The binder covers a largely helical surface of an Antitoxin SocA-like Panacea domain-containing protein from Euryarchaeota, where a hydrophobic patch is flanked by lysines and a mostly polar loop. It is a three-helix minibinder of 73 residues, and its second helix supplies most of the contacts. All structures and binding outcomes here are computed, not measured.

Target sequence: MSEILKYNKLEKLKELIESMKGKTILTTKDLVLIILYAQNKPIYGRTLLFKEIFLLYMEVLKDYNDFEIQNPNFIPHHYGPYSFDIAEILNQLEWFGYIQRIGRKNSTSEKFELTDKGKNEIKETFEKLPDKLKKEIKRKRKGWDQLGTDGILRYVYQNYEKYKEKSKIKNKYKDIIWGCGRA

Starting binder: MTPEERERERKVRRLLRYAGRQVAEIDRVAETGEEENPEEVINEYFRNIVKEVLANLDPEGLEIFLERYKASQ

Predicted complex (target, then binder):
Amino acid sequence: MSEILKYNKLEKLKELIESMKGKTILTTKDLVLIILYAQNKPIYGRTLLFKEIFLLYMEVLKDYNDFEIQNPNFIPHHYGPYSFDIAEILNQLEWFGYIQRIGRKNSTSEKFELTDKGKNEIKETFEKLPDKLKKEIKRKRKGWDQLGTDGILRYVYQNYEKYKEKSKIKNKYKDIIWGCGRA
Amino acid sequence: MTPEERERERKVRRLLRYAGRQVAEIDRVAETGEEENPEEVINEYFRNIVKEVLANLDPEGLEIFLERYKASQ
């Protein structure tokens, strides 16, 4: 048994609350809203959306020491890294009118964007981020959009190998490396 | 109850459910021994509860959250 369980859970929560009090916190909900806010364009496809949030966390936010960044708990899954927390939050944000999903569900035309309510929800949080960080988020989102679903999956599998272990499609993107090489 | 107090109550109830799910994962990790570093994984679940609570609750809501969490133990 870990020492955490012997301190009881309430005391652990109280200790952590005191250590984080007063810090700016970006939640998993904030990450979803931030990536959609970063450009005045929808994100095309559920897989692309999830991978952009994954890379936002892993490459831009998680080591940024000025904030406490909530871990979205990405795990290896059939189509690369997946987060059940993000899936639930996305459904809630759509249900309450913060995001809208356009196009047929799970189709190639499906896209996601903030509503006016969603923009108003995240605007203050985003605008108080340091200018360097805001510029980096916008630049990365633009680049990830340009990769598209196939490009971002290839990038993720090449750079985050543990997320291949449960993949049903990893061999497809191994073959894409051959194809993209234009031999 | 004011609209503000009603909204605070909704947030507290949602966050208690969220905390319950994280605690269930904490208990699973502690019991199964499947994780390479269970203490770090457990700490991350606790940290996620705290980040969610501090991001969403004002001081009054935080007091209510802790009181109800204690009562549920």
């Amino acid at each position: 048994m870990s020492e955490i369980l012997k301190y009881n859970k309430l005391e652990k929560l109280k200790e952590l609350i005191e250590s984080m009090k007063g810090k700016t916190i970006l939640t998993t909900k904030d990450l979803v809203l931030i990536i959609l806010y970063a450009q005045n364009k929808p994100i095309y496809g559920r897989t692309l959306l999830f991978k952009e949030i994954f890379l936002l966390y892993m490459e831009v936010l998680k080591d940024y020491n000025d904030f406490e960044i909530q871990n979205p708990n990405f795990i290896p899954h059939h189509y690369g890294p997946y987060s059940f927390d993000i899936a639930e939050i996305l459904n809630q944000l759509e249900w309450f009118g913060y995001i809208q999903r356009i196009g047929r569900k799970n189709s190639t035309s499906e896209k996601f964007e903030l509503t006016d309510k969603g923009k108003n929800e995240i605007k203050e949080t985003f605008e108080k981020l340091p200018d360097k960080l805001k510029k980096e988020i916008k630049r990365k989102r633009k680049g990830w959009d340009q990769l598209g679903t196939d490009g971002i999956l290839r990038y993720v599998y090449q750079n985050y190998e543990k997320y291949k272990e449960k993949s049903k499609i990893k061999n497809k993107y191994k073959d894409i490396i051959w194809g993209c090489g234009r031999a | 109850m004011t609209p503000e107090e009603r909204e605070r109550e909704r947030k507290v109830r949602r966050l208690l459910r969220y905390a319950g799910r994280q605690v269930a994962e904490i208990d699973r990790v502690a019991e199964t021994g499947e994780e390479e570093n269970p203490e770090e994984v457990i700490n991350e679940y606790f940290r996620n509860i705290v980040k969610e609570v501090l991001a969403n609750l004002d001081p009054e809501g935080l007091e209510i959250f802790l009181e109800r969490y204690k009562a549920s133990q």

Each mutant makes one swap in the running best, which is initially the starting binder.

## Mutant 1: N43H

Q: Binder Asn43, in helix 2, hydrogen-bonds to target Lys12. Is predicted binding with N43H tighter, looser or the same?

A: Looser, by prediction. Histidine keeps the hydrogen bond, so the contacts do not explain the decline.

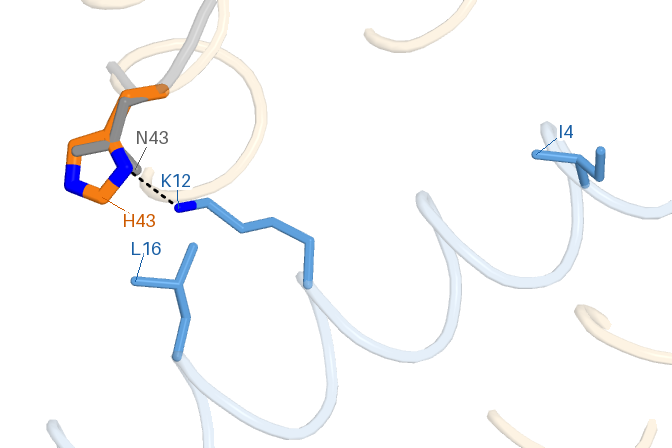
N43H beside target Ile4, Lys12 and Leu16, with the old side chain gray, the new one orange and target residues blue. Dashes in these pictures mark polar contacts in a single prediction; the text follows the consensus of the predictions, so the two can differ.

## Mutant 2: Q73N

Q: Gln73, the binder's last residue, only grazes target Lys9. Is Q73N predicted to bind more tightly than the running best?

A: No, about as tightly. Asparagine finds no lasting contact, though binder Ile42 now meets target Tyr7. The terminus probably contributes little, and Gln73 stays.

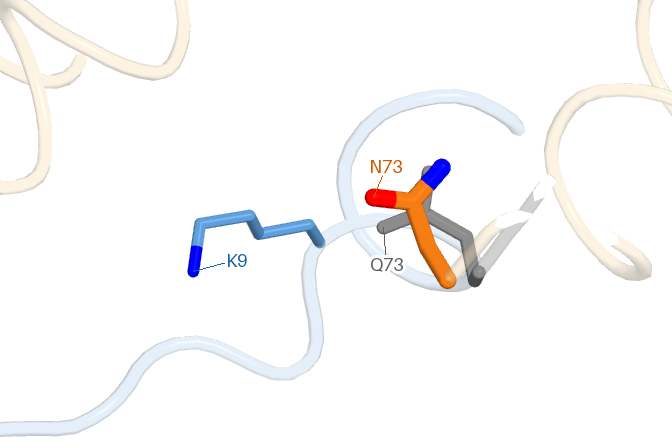
Q73N beside target Lys9.

## Mutant 3: N48L

Q: Binder Asn48, in helix 2, rests against target Gln70 and makes backbone-mediated hydrogen bonds with it and Asn71. Is N48L modelled as a stronger or weaker binder than the running best?

A: Weaker. Leucine makes no stable contact, and binder Tyr18, Arg21 and Arg47 lose target Gln70, Glu88 and Met20, respectively. The amide probably anchors the polar loop as a hydrocarbon cannot.

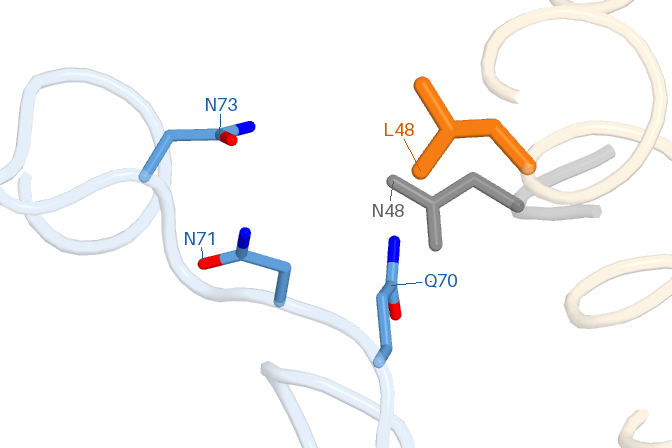
N48L beside target Gln70, Asn71 and Asn73.

## Mutant 4: V50N

Q: Binder Val50, in helix 2, nestles among target Leu13, Leu16, Ile17 and Met20. Would one expect V50N to bind less well than the running best?

A: Yes, far weaker binding is expected. The binder cannot be placed reliably, so its new contacts are unknown. Burying a polar amide among hydrophobic side chains is the likely cost.

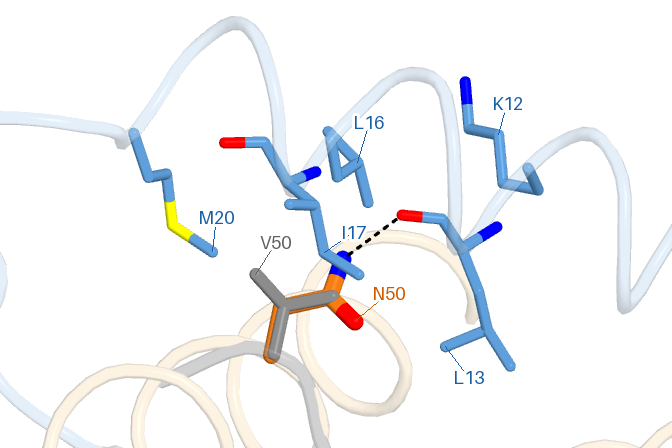
V50N beside target Lys12, Leu13, Leu16, Ile17 and Met20.

## Mutant 5: E44Q

Q: Binder Glu44, in helix 2, just brushes target Asn71. Does E44Q improve predicted binding, or is it a liability?

A: It is a predicted liability. Glutamine still only brushes Asn71, while binder Tyr18 and Asn48 lose hydrogen bonds to target Gln70, and binder Arg21 loses target Glu88. The negative charge may help position these neighbors.

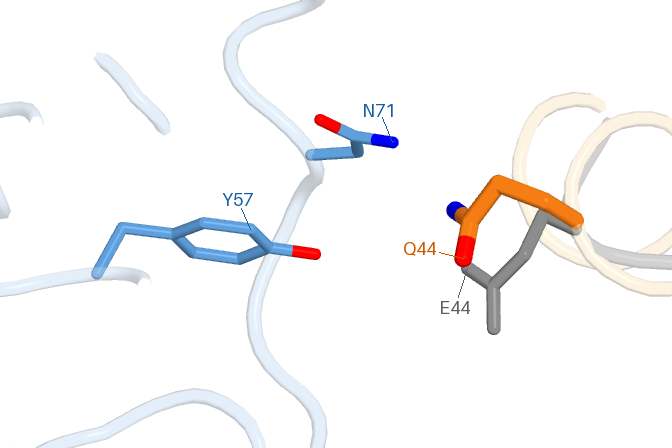
E44Q beside target Tyr57 and Asn71.

## Mutant 6: L54K

Q: Binder Leu54, in helix 2, lies against target Ile17, Met20 and Ile25. After L54K, does computed binding go down?

A: No, it stays about level. Lysine touches the same residues, its carbon chain probably standing in for leucine. Leu54 stays.

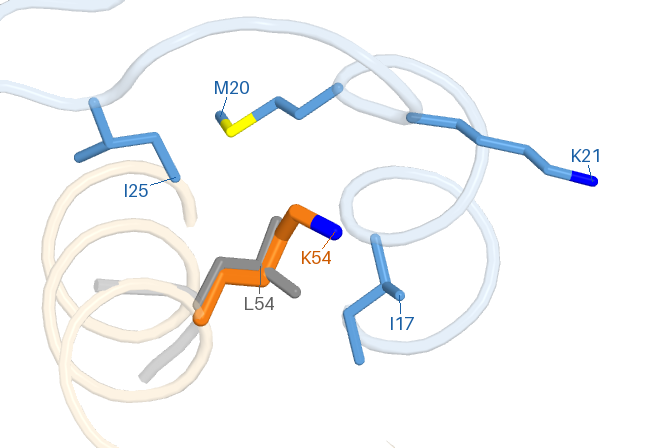
L54K beside target Ile17, Met20, Lys21 and Ile25.

## Mutant 7: E44D

Q: Binder Glu44 has only a glancing contact with target Asn71. Is predicted binding with E44D tighter, looser or the same?

A: Tighter, by prediction, making this the running best. Aspartate hydrogen-bonds to Asn71, although binder Arg21 loses its salt bridge to target Glu88. The shorter chain seems to place the same charge more usefully.

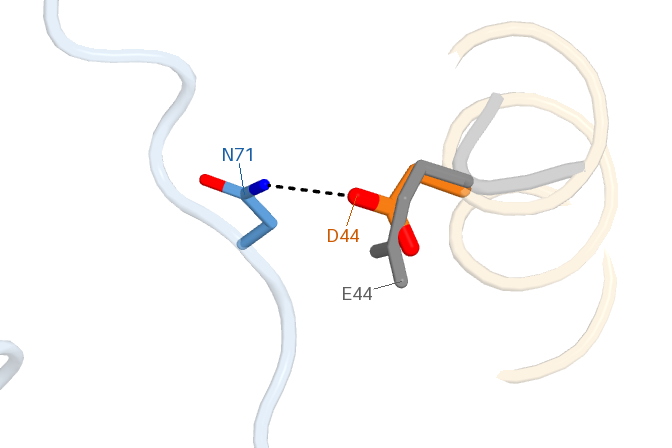
E44D beside target Asn71.

## Mutant 8: V23N

Q: Binder Val23, in helix 1, leans on target Lys9. Is V23N predicted to bind more tightly than the running best?

A: No, less tightly. Asparagine still touches Lys9 and binder Arg21 regains its salt bridge, but binder Asp44 loses its bond to target Asn71. Valine probably suits lysine's nonpolar stem better.

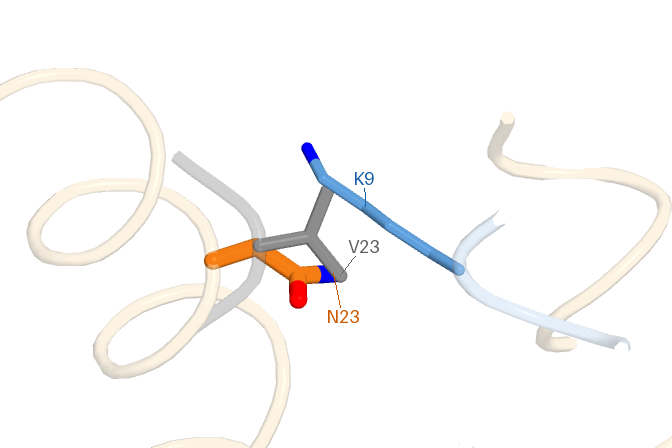
V23N beside target Lys9.

## Mutant 9: N43H

Q: With Asp44 beside it, binder Asn43 still hydrogen-bonds to target Lys12. Is N43H modelled as a stronger or weaker binder than this running best?

A: Weaker again. The hydrogen bond again survives. The ring may fit less well, but the contacts show no cause.

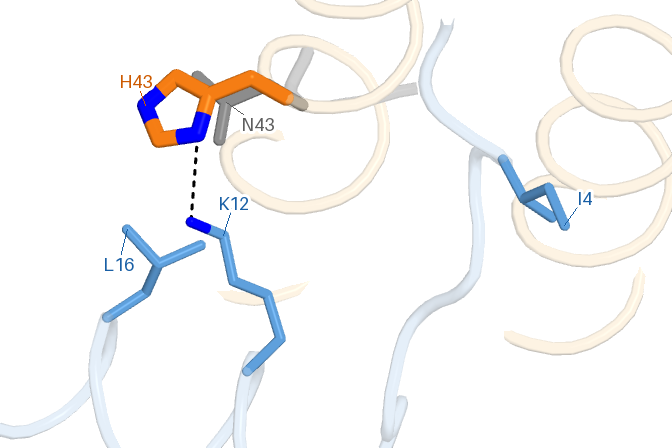
N43H beside target Ile4, Lys12 and Leu16.

## Mutant 10: D27S

Q: Binder Asp27, in helix 1, forms a salt bridge with target Lys9. Would one expect D27S to bind less well than the running best?

A: No, better binding is expected, and D27S joins E44D in the running best. Serine holds no steady contact, leaving the gain unexplained. An exposed salt bridge can be worth little because water already solvates both charges well.

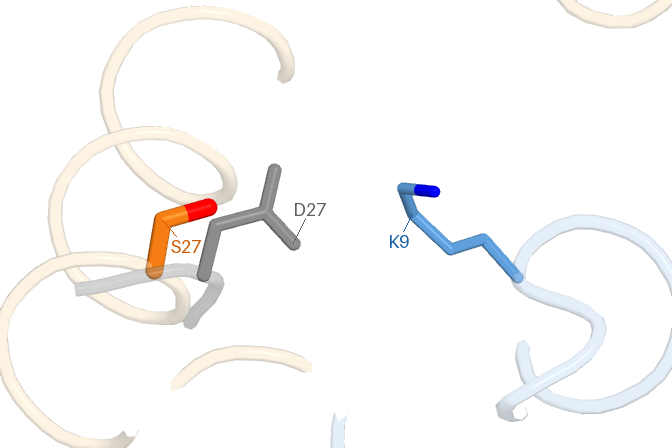
D27S beside target Lys9.

## Mutant 11: V23N

Q: In the Ser27 binder, Val23 still meets target Lys9. Does V23N now improve predicted binding, or is it a liability?

A: It is a large predicted liability. Asparagine scarcely reaches Lys9, and binder Ile42 loses target Ile4. Without the neighboring salt bridge, valine's packing may matter more.

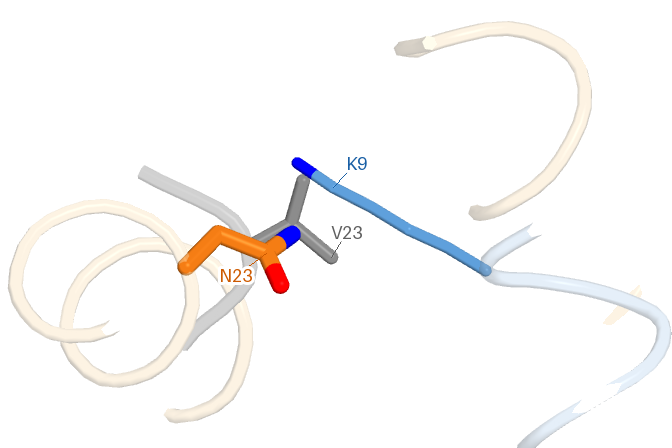
V23N beside target Lys9.

## Mutant 12: I49R

Q: Binder Ile49, in helix 2, sits against target Leu13. After I49R, does computed binding go down?

A: Yes, it falls sharply. Arginine still touches Leu13, but binder Tyr18 and Val23 lose target Gln70 and Lys9, respectively. A long, charged side chain probably suits this hydrophobic spot poorly and disturbs helix 1.

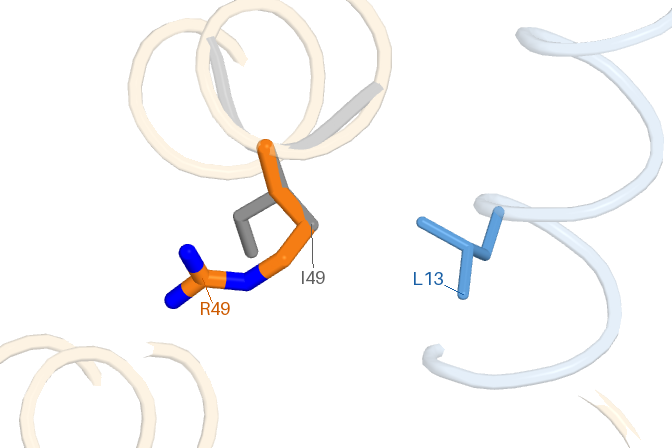
I49R beside target Leu13.

## Mutant 13: E52D

Q: Binder Glu52, in helix 2, hydrogen-bonds to target Gln70. Is predicted binding with E52D tighter, looser or the same?

A: Tighter, by prediction, so the running best becomes D27S/E44D/E52D. Aspartate keeps the bond and also settles against Gln70, while binder Gln22 gains a hydrogen bond to target Asn73. The shorter chain may let the loop sit closer.

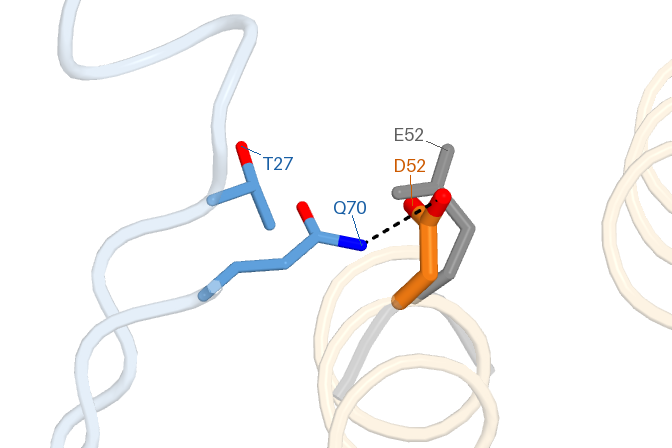
E52D beside target Thr27 and Gln70.

## Mutant 14: N48D

Q: Binder Asn48 touches and hydrogen-bonds to target Gln70 and Asn71. Is N48D modelled as a stronger or weaker binder than the running best?

A: Much weaker. Aspartate holds Asn71 but loses Gln70, and binder Tyr18, Arg21 and Gln22 lose their polar links to the target. Like leucine, aspartate lacks a side-chain hydrogen-bond donor, which may explain both results.

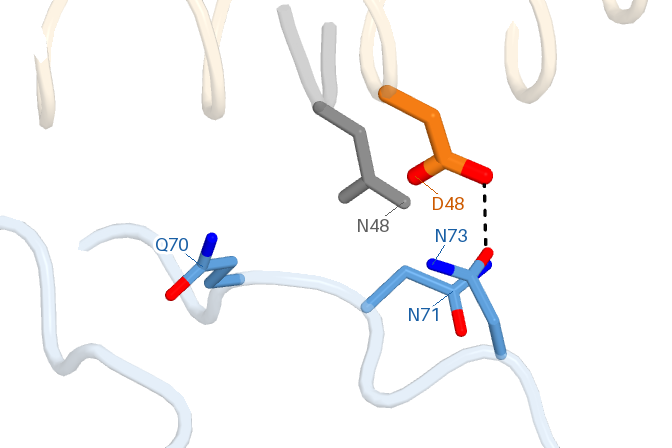
N48D beside target Gln70, Asn71 and Asn73.

## Mutant 15: K70F

Q: Binder Lys70, in helix 3, rests on target Leu10. Is K70F predicted to bind more tightly than the running best?

A: No, far less tightly. Phenylalanine reaches target Asn8, Lys9, Leu10 and Leu13, and new contacts appear elsewhere. However, binder Val23 and Phe46 lose target Lys9, and binder Asn43 loses target Lys12. The bulky ring probably forces a poorer arrangement.

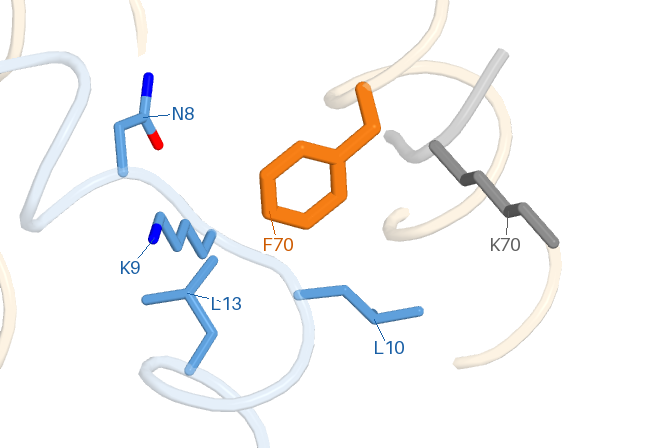
K70F beside target Asn8, Lys9, Leu10 and Leu13.

## Mutant 16: I49L

Q: Binder Ile49 contacts target Leu13. Would one expect I49L to bind less well than the running best?

A: Yes, weaker binding is expected. Leucine keeps that contact, but binder Tyr18 and Gln22 lose their hydrogen bonds to target Gln70 and Asn73. Isoleucine's particular shape may support helix 1, consistent with the arginine result.

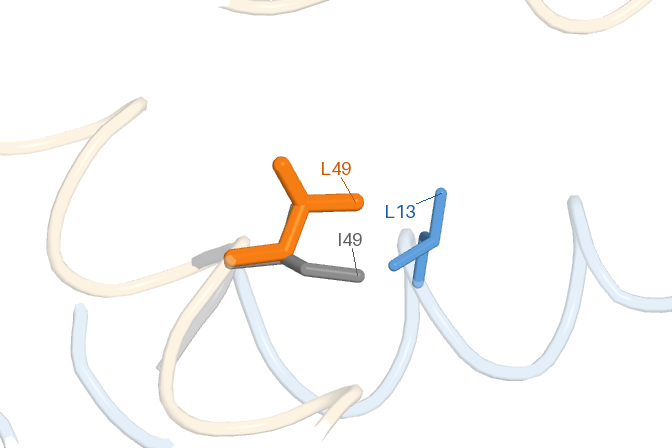
I49L beside target Leu13.

## Mutant 17: R47K

Q: Binder Arg47, in helix 2, lies across target Leu16 and Met20 and forms a salt bridge with Glu68. Does R47K improve predicted binding, or is it a liability?

A: Neither; it is predicted to be roughly neutral. Lysine keeps the packing without the salt bridge, suggesting that the bridge is dispensable. Arg47 stays.

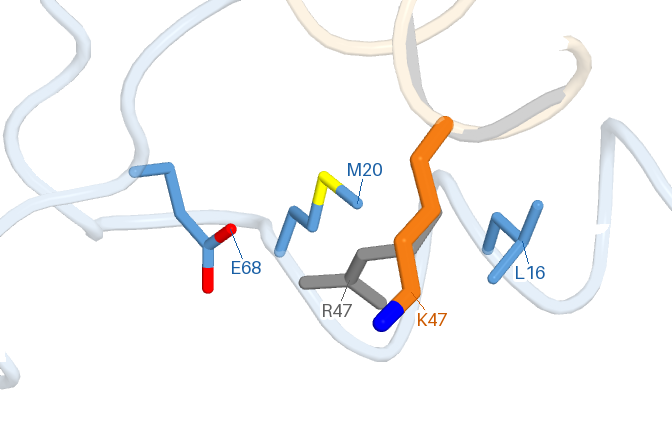
R47K beside target Leu16, Met20 and Glu68.

## Mutant 18: K70R

Q: Binder Lys70 touches target Leu10. After K70R, does computed binding go down?

A: No, it stays about level. Arginine touches Leu10 too, probably because it is similarly long and flexible. Lys70 stays.

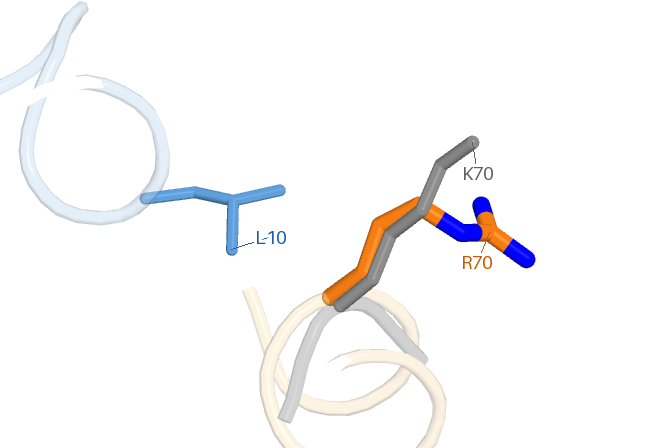
K70R beside target Leu10.

## What the target wants

The overall best is D27S/E44D/E52D, which is predicted to bind far better than the start and has a confidently modelled interface.

Final binder: MTPEERERERKVRRLLRYAGRQVAEISRVAETGEEENPEEVINDYFRNIVKDVLANLDPEGLEIFLERYKASQ

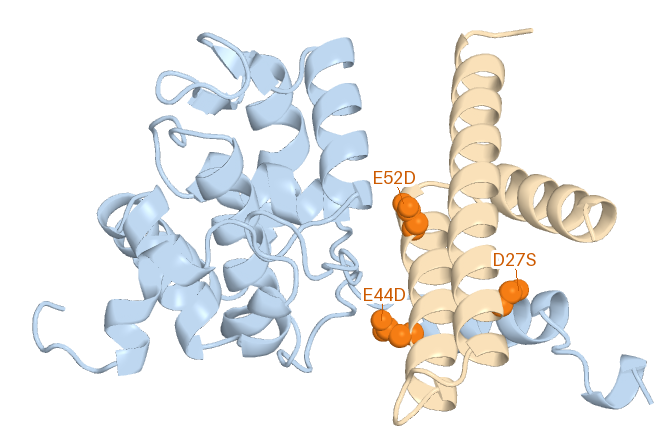
The final complex, with the target pale blue, the binder pale orange and the D27S/E44D/E52D side chains as orange spheres.

The predictions favor nonpolar packing over target Leu13, Leu16, Ile17 and Met20, with valine at binder position 50 and isoleucine at 49, plus valine at 23 against target Lys9. Binder Phe46, Lys51 and Tyr69 also make broad contacts but remain untested. Binder positions 47, 54 and 70 accept either arginine or lysine, leucine or lysine, and lysine or arginine, respectively.

At target Gln70 and Asn71, the predictions favor asparagine at binder position 48, flanked by short acidic side chains at 44 and 52. They also prefer asparagine to histidine at binder position 43, and serine to aspartate at 27.

They disfavor polar replacements at binder positions 23, 49 and 50, loss of the amide at 48 or the charge at 44, and phenylalanine at 70. Neither extra contacts nor a salt bridge guarantees better predicted binding.